# Editing a minibinder against ApaG

The target is the protein ApaG from Alphaproteobacteria: MNNKSYVKNNIVYPYTEVTQNIRVSVNTNYLSDQSEPDKNLWLWSYHILIENLNKSSVKLIDRHWKITDCTGYIQEVKGEGVVGKQPKIDPNNYFEYSSGTPLRVSSGFMTGSYGMKWRNNEYFKINIPTFSLDVPSSNKIIN

The starting design is a 66-residue minibinder: NEELKRALKMRIYELFSEHFFTENAIAQAPTEKDKAKLRAIKKEISEVIKHYREVLAEDGEELTFP

Predicted starting complex, target first:
């Protein structure tokens, strides 16, 4: 497991990966207030930071997620864009968004890719770093 | 109403981002008094997200957002 993290604007991103000079960084949070373990609902949010380190603009076209829980159950999600958008990211600029995902059990992980296009419409994929979905120790204590 | 469902989902995405930035502001806040104020804001955001998720669930909408 890669132990290196990325820090941007005083935010720590434990998971980061560069593909084709595009950096994808992920921060996750377990949402204890919205989770209902007694109903087999564990919810996380994740924040994605996508930075274009190229000299040309890129456009995010689609996403492909693979979500694996600790029982080995796999869910795949494919769709156009992210959060209803297909952002164009200019050189040295970024796009960021948050979304969430539930699991039916208390742990798992997510991995995936974004489909991108160069200015000449050539399609390519970038990797989303694999990140864990875990319940922090502080949220396992009931008072 | 499908337009209302789409609007609620978009609002939930925005609230997830506000929750994220609030969580990070808590980590960086200099005093426990400041942290407490931010925790109250985070709780309010969580309650609104939960409410919108419940509205979507009443219409049989699956609550997956990946």
């Amino acid at each position: 497991m890669n132990n290196k993290s990325y820090v941007k604007n005083n935010i720590v991103y434990p998971y980061t990966e560069v593909t084709q000079n595009i950096r994808v960084s992920v921060n996750t949070n377990y949402l204890s207030d919205q989770s209902e373990p007694d109903k087999n609902l564990w919810l996380w949010s994740y924040h994605i930071l996508i930075e274009n380190l190229n000299k040309s603009s890129v456009k995010l076209i689609d996403r492909h997620w693979k979500i694996t829980d600790c029982t080995g159950y796999i869910q795949e999600v494919k769709g156009e864009g992210v959060v209803g958008k297909q952002p164009k990211i200019d050189p040295n600029n970024y796009f960021e968004y948050s979304s969430g995902t539930p699991l039916r059990v208390s742990s798992g992980f997510m991995t995936g890719s974004y489909g991108m296009k160069w200015r000449n419409n050539e399609y390519f994929k970038i990797n989303i770093p694999t990140f864990s979905l875990d319940v922090p120790s502080s949220n396992k204590i009931i008072n | 109403n499908e337009e209302l469902k789409r609007a609620l989902k978009m609002r939930i995405y925005e609230l997830f981002s506000e929750h994220f930035f609030t969580e990070n502001a808590i980590a960086q806040a200099p005093t426990e008094k400041d942290k407490a104020k931010l925790r109250a804001i985070k709780k309010e955001i969580s309650e609104v997200i939960k409410h919108y998720r419940e509205v979507l669930a009443e219409d049989g909408e699956e609550l997956t957002f990946p």

The site is mostly β-strand, bordered by loops. The binder's first helix lies across target I11, H47, S98 and S99, its second helix meets target Q34 and L43, and its tail reaches target R63, I67 and V77.

All structures and outcomes here are computed, not measured. Each round edits the best design so far, and only improvements carry forward.

## Round 1: F16T

In the first helix, F16 rests against target L31, S45, S98, S99 and G100. The F16T form is predicted to perform better than the starting design, and is kept. Threonine touches only target S98 and S99, while binder S46 and R53 gain hydrogen bonds to target Q34. The ring may have been too bulky here.

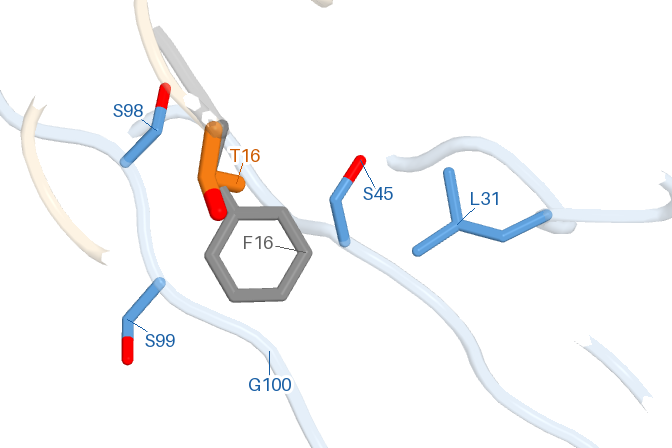
F16T beside target L31, S45, S98 and S99, with the old side chain gray, the new one orange and target residues blue. The close-ups each come from a single predicted structure, whose polar contacts are dashed; some don't hold up in repeat predictions, and the text doesn't count them.

## Round 2: N24Q

Further along that helix, N24 grazes target I11. Of the best design so far and the N24Q variant, the better predicted binder is the variant, which takes over. Glutamine settles against target I11, probably because its extra methylene adds reach.

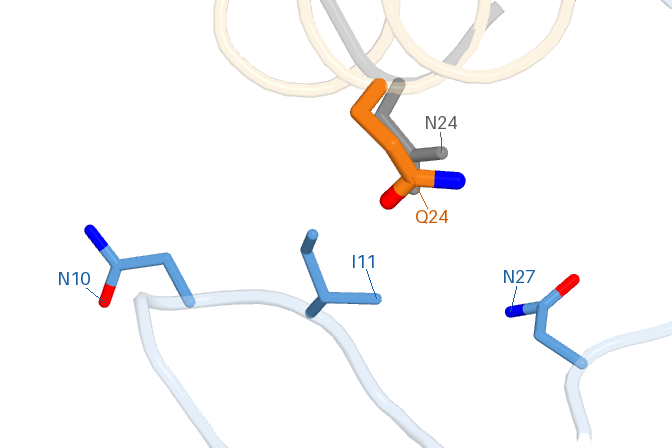
N24Q with target N10, I11 and N27.

## Round 3: F21Y/E23K/T64K

In the first helix, F21 touches target H47 and E23 hydrogen-bonds to target N29. The tail's T64 lies along target G100, T101 and P102. I'd call this trio a heavy loser for predicted binding. The binder shifts, and none of the new residues holds a steady contact. Any of the edits could be responsible.

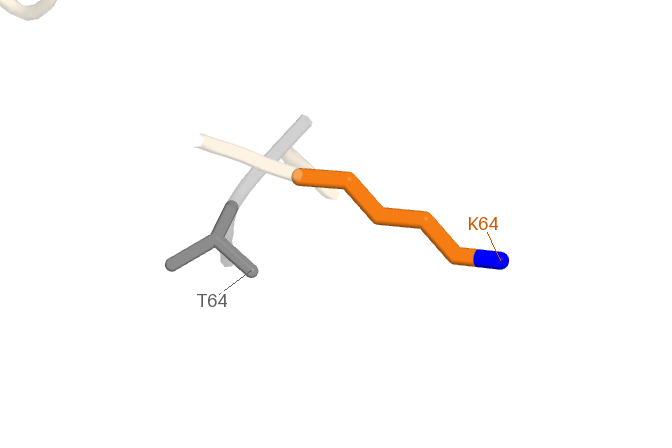
T64K, with the old binder overlaid on the new pose.

## Round 4: A27L/F65W/P66Y

A27, in the first helix, has no steady partner. In the tail, the backbones of F65 and P66 hydrogen-bond to target S99 and R63 respectively, and P66 touches target I67 and V77. Together, these edits strengthen predicted binding, and all are kept.

W65 covers target L31, L43, S99 and G100. Y66 adds packing against target T101 and hydrogen bonds to target Y46, Q75 and G100, while L27 brushes target N143. A better-seated tail is a plausible cause, though no edit is isolated.

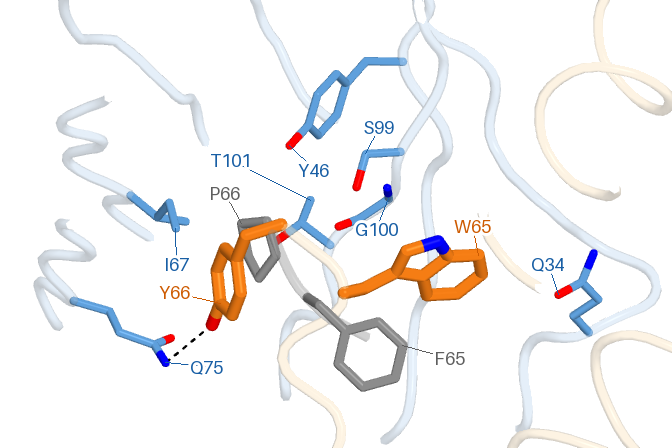
P66Y and F65W with target Y46, I67, Q75, S99 and T101.

## Round 5: Q28I/K50I

Q28, in the first helix, hydrogen-bonds to the backbone of target N10. K50, in the second, touches target E36. The pair is roughly neutral for predicted affinity and is dropped. Isoleucine cannot make Q28's bond, but I50 and binder R53 engage target Q34, perhaps compensating.

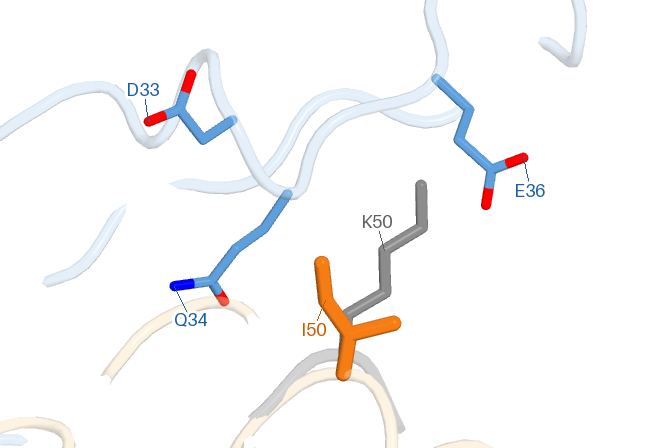
K50I with target D33, Q34 and E36.

## Round 6: R53Q/Y66M

R53, in the second helix, skims target Q34, L41 and L43, while Y66 sits against target I67, V77 and T101. With these edits, the binder is expected to bind far worse. It moves, and neither new residue stays in contact. Losing the tail's hydrogen bonds may matter, but so may losing the arginine.

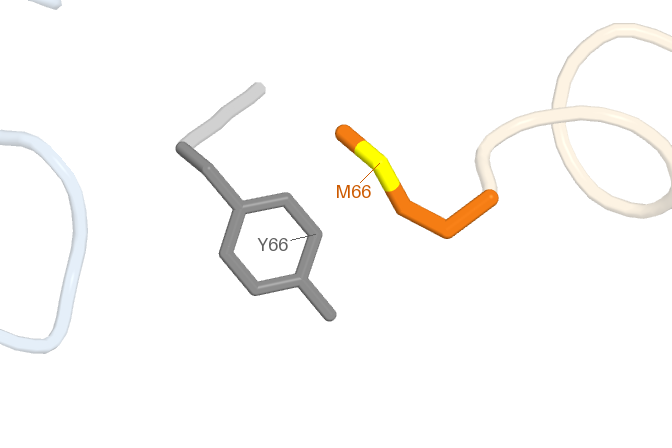
Y66M, with the old binder overlaid on the new pose.

## Round 7: F20N/E23N/T64N

F20, in the first helix, nestles among target I11, N27 and H47. E23 touches target N143, and T64 now has no steady partner. This form is predicted to perform far worse than the best design so far. N20 and N23 both hydrogen-bond to target N29, but position 20 lets go of target I11 and N27. The polar bonds probably cannot replace the ring's packing.

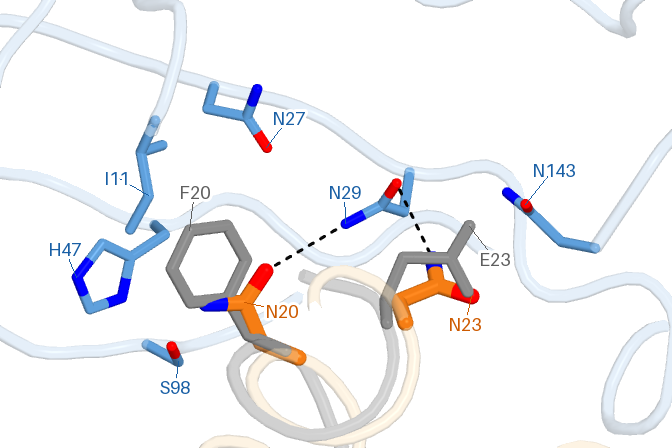
F20N and E23N with target I11, N27, N29, H47 and N143.

## Round 8: M10Q

Early in the first helix, M10 leans on target V83. Between the best design so far and M10Q, the prediction favors neither, so methionine stays. Glutamine only brushes target V83, G84 and K85, suggesting that this contact contributes little.

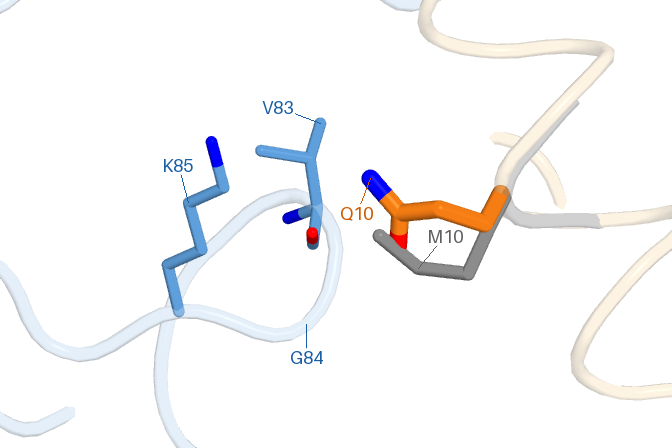
M10Q with target V83, G84 and K85.

## Round 9: T16L

T16 sits against target S98 and S99. I'd call T16L neutral for predicted binding, and threonine stays. Leucine still touches target S99. Since polar threonine and nonpolar leucine do about equally well, avoiding the bulky ring seems to matter more than polarity.

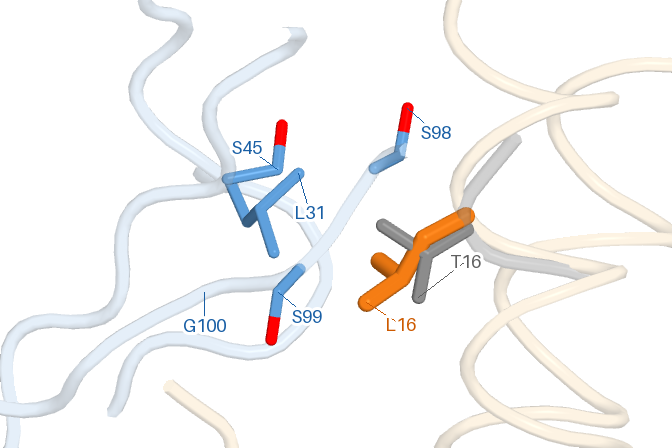
T16L with target L31, S45, S98 and S99.

## Round 10: Y66N

Y66 lies against target I67, V77 and T101 and hydrogen-bonds to target Q75. Y66N leaves predicted binding about as it is, so tyrosine remains. Asparagine keeps the backbone bonds to target R63 and G100, touches target V77 and hydrogen-bonds to target T101. The ring appears dispensable when the tail stays anchored.

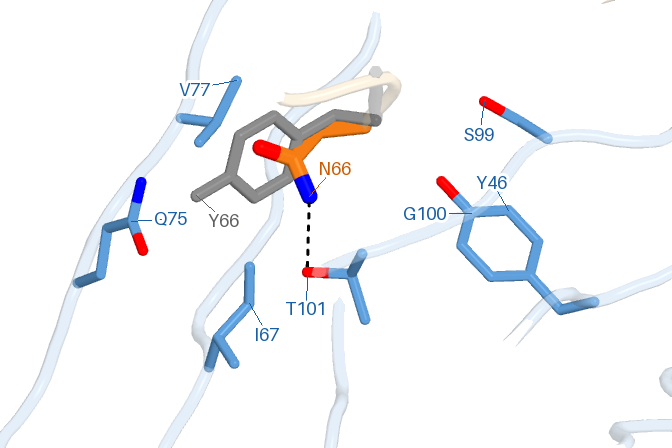
Y66N with target I67, Q75, V77, G100 and T101.

## Round 11: F20D/E23M/K50R

F20 contacts target I11, N27 and H47, E23 meets target N143, and K50 meets target E36. These edits sharply reduce predicted affinity. The binder cannot be placed reliably, so its new contacts are unknown. Putting a charge where F20 packed is a likely, but untested, culprit.

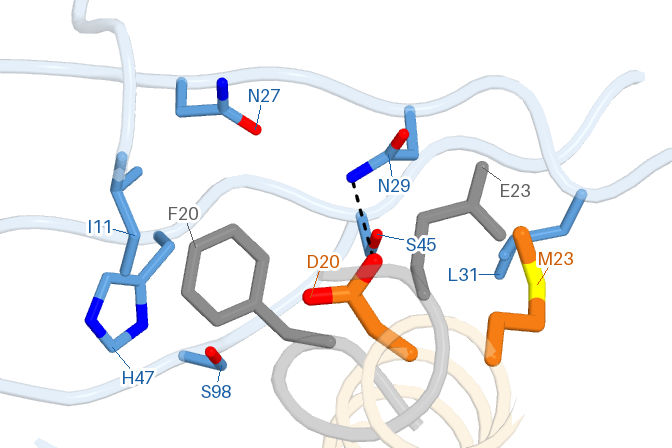
F20D and E23M with target I11, N27, N29 and H47.

## Round 12: E23P

E23 reaches target N143 from within the first helix. With E23P, the binder is expected to bind far worse. Proline keeps that contact, but binder Q28 and S46 lose their hydrogen bonds to target N10 and Q34. Lacking a backbone amide hydrogen, proline probably distorts the helix.

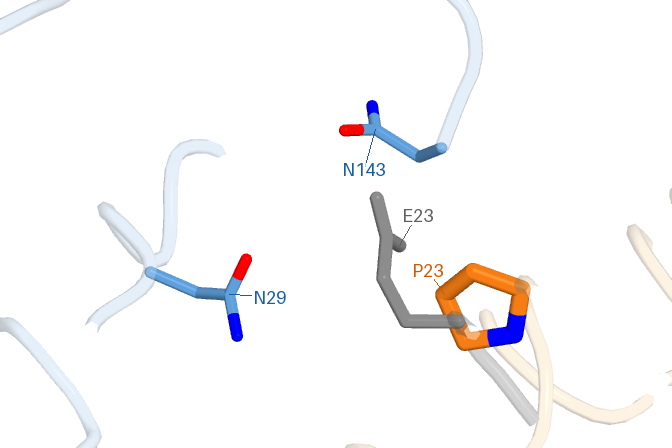
E23P with target N29 and N143.

## Round 13: E23I/I49Q

E23 touches target N143, and I49, in the second helix, touches target Q34. The E23I/I49Q form is predicted to outperform the best design so far, and replaces it. I23 contacts target I142 and N143, while Q49 stays on target Q34. Binder L27 also reaches target I142, so a small hydrophobic cluster may explain the gain, although Q49 could contribute.

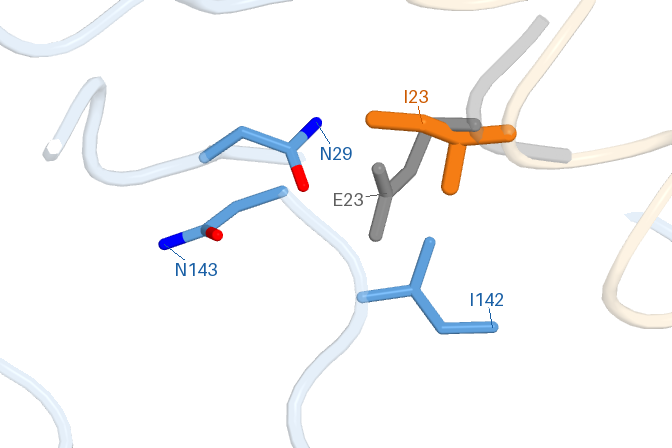
E23I with target N29, I142 and N143.

## Round 14: Q24F

Q24 rests on target I11. Of the best design so far and Q24F, the better predicted binder is the former, by a wide margin. Phenylalanine reaches target I11, N27 and H47, but the binder shifts, pulling its Y13 and T16 off target S99. The new ring may compete for the patch that binder F20 occupies.

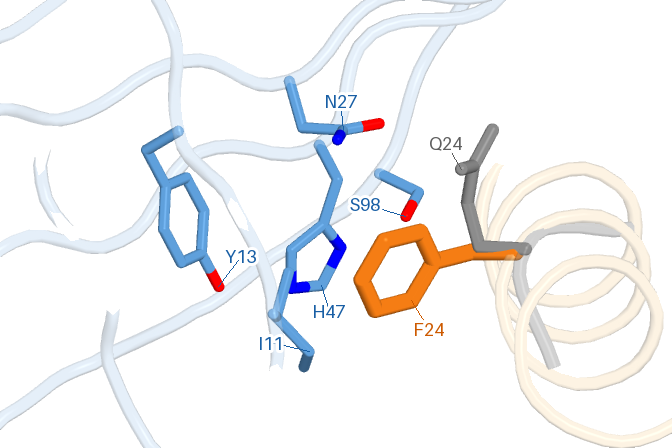
Q24F with target I11, N27 and H47, the old binder overlaid on the new pose.

## Round 15: K37R/Y52L

Neither K37 nor Y52, both in the second helix, touches the target steadily. I'd call this pair a loser for predicted binding. The replacements make no steady contact either, yet binder I23, Q28 and R53 lose some target packing. The contacts don't reveal why.

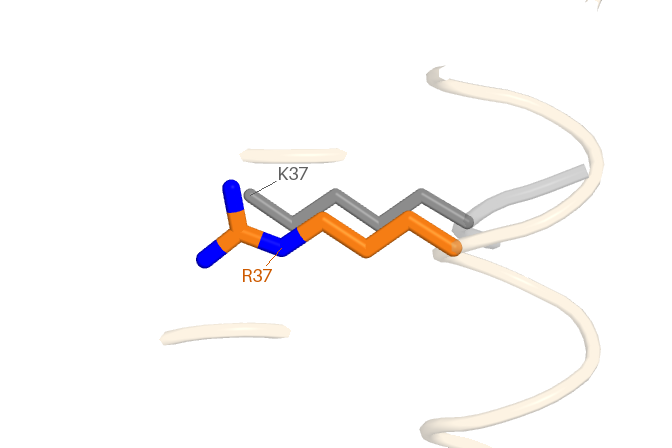
K37R, with no target residue close enough to draw.

## Round 16: M10Q

By now, M10 only grazes target V83. M10Q is about neutral for predicted affinity and is not kept. Glutamine makes the same faint contact, consistent with a peripheral position.

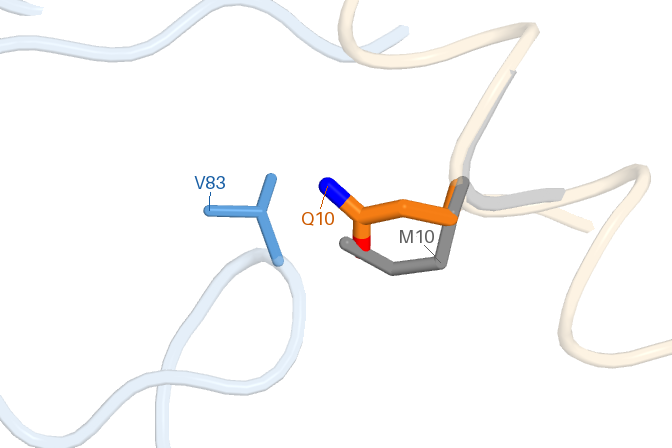
M10Q with target V83.

## Round 17: K42R/Q49H/Y66R

K42, in the second helix, forms a salt bridge with target D33 and hydrogen-bonds to target Q34 and N143. Q49 touches target Q34, and Y66 covers target I67, V77 and T101. These edits weaken predicted binding.

R42 keeps the salt bridge but loses lysine's packing, H49 leaves target Q34, and R66 retains much of tyrosine's footprint. A looser hold on the target's D33–Q34 loop is one possible cause.

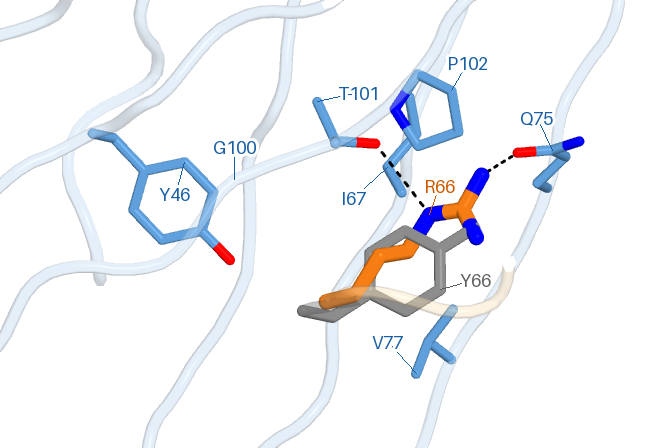
Y66R with target I67, Q75, V77 and T101.

## What ApaG wants from a binder

The best design overall carries F16T/E23I/N24Q/A27L/I49Q/F65W/P66Y. It is predicted to bind far better than the starting design, with a confidently modelled interface.

Its sequence is: NEELKRALKMRIYELTSEHFFTIQAILQAPTEKDKAKLRAIKKEISEVQKHYREVLAEDGEELTWY

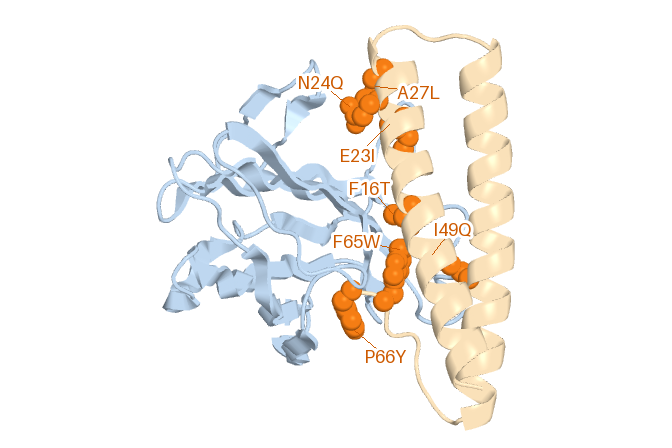
The final complex, with the target pale blue, the binder pale orange and side chains that differ from the start as orange spheres.

In the first helix, the predictions favor keeping F20 and F21 around target H47, although neither was edited alone. Position 16 suits threonine or leucine better than phenylalanine, and position 24 suits glutamine against target I11. Nonpolar I23 and L27 cover target I142, while position 10 accepts methionine or glutamine.

In the second helix, the favored design holds the target's D33–E36 stretch with salt bridges from K42 and R53 and a hydrogen bond from S46. In the tail, it places W65 on target L31, S99 and G100, followed by a residue that can both pack and hydrogen-bond. Tyrosine and asparagine serve about equally there.

The predictions argue against proline at 23, phenylalanine at 24 and, less certainly, small polar or charged residues at 20. Even positions away from the target, such as the binder's 37 and 52, cannot be assumed free to change.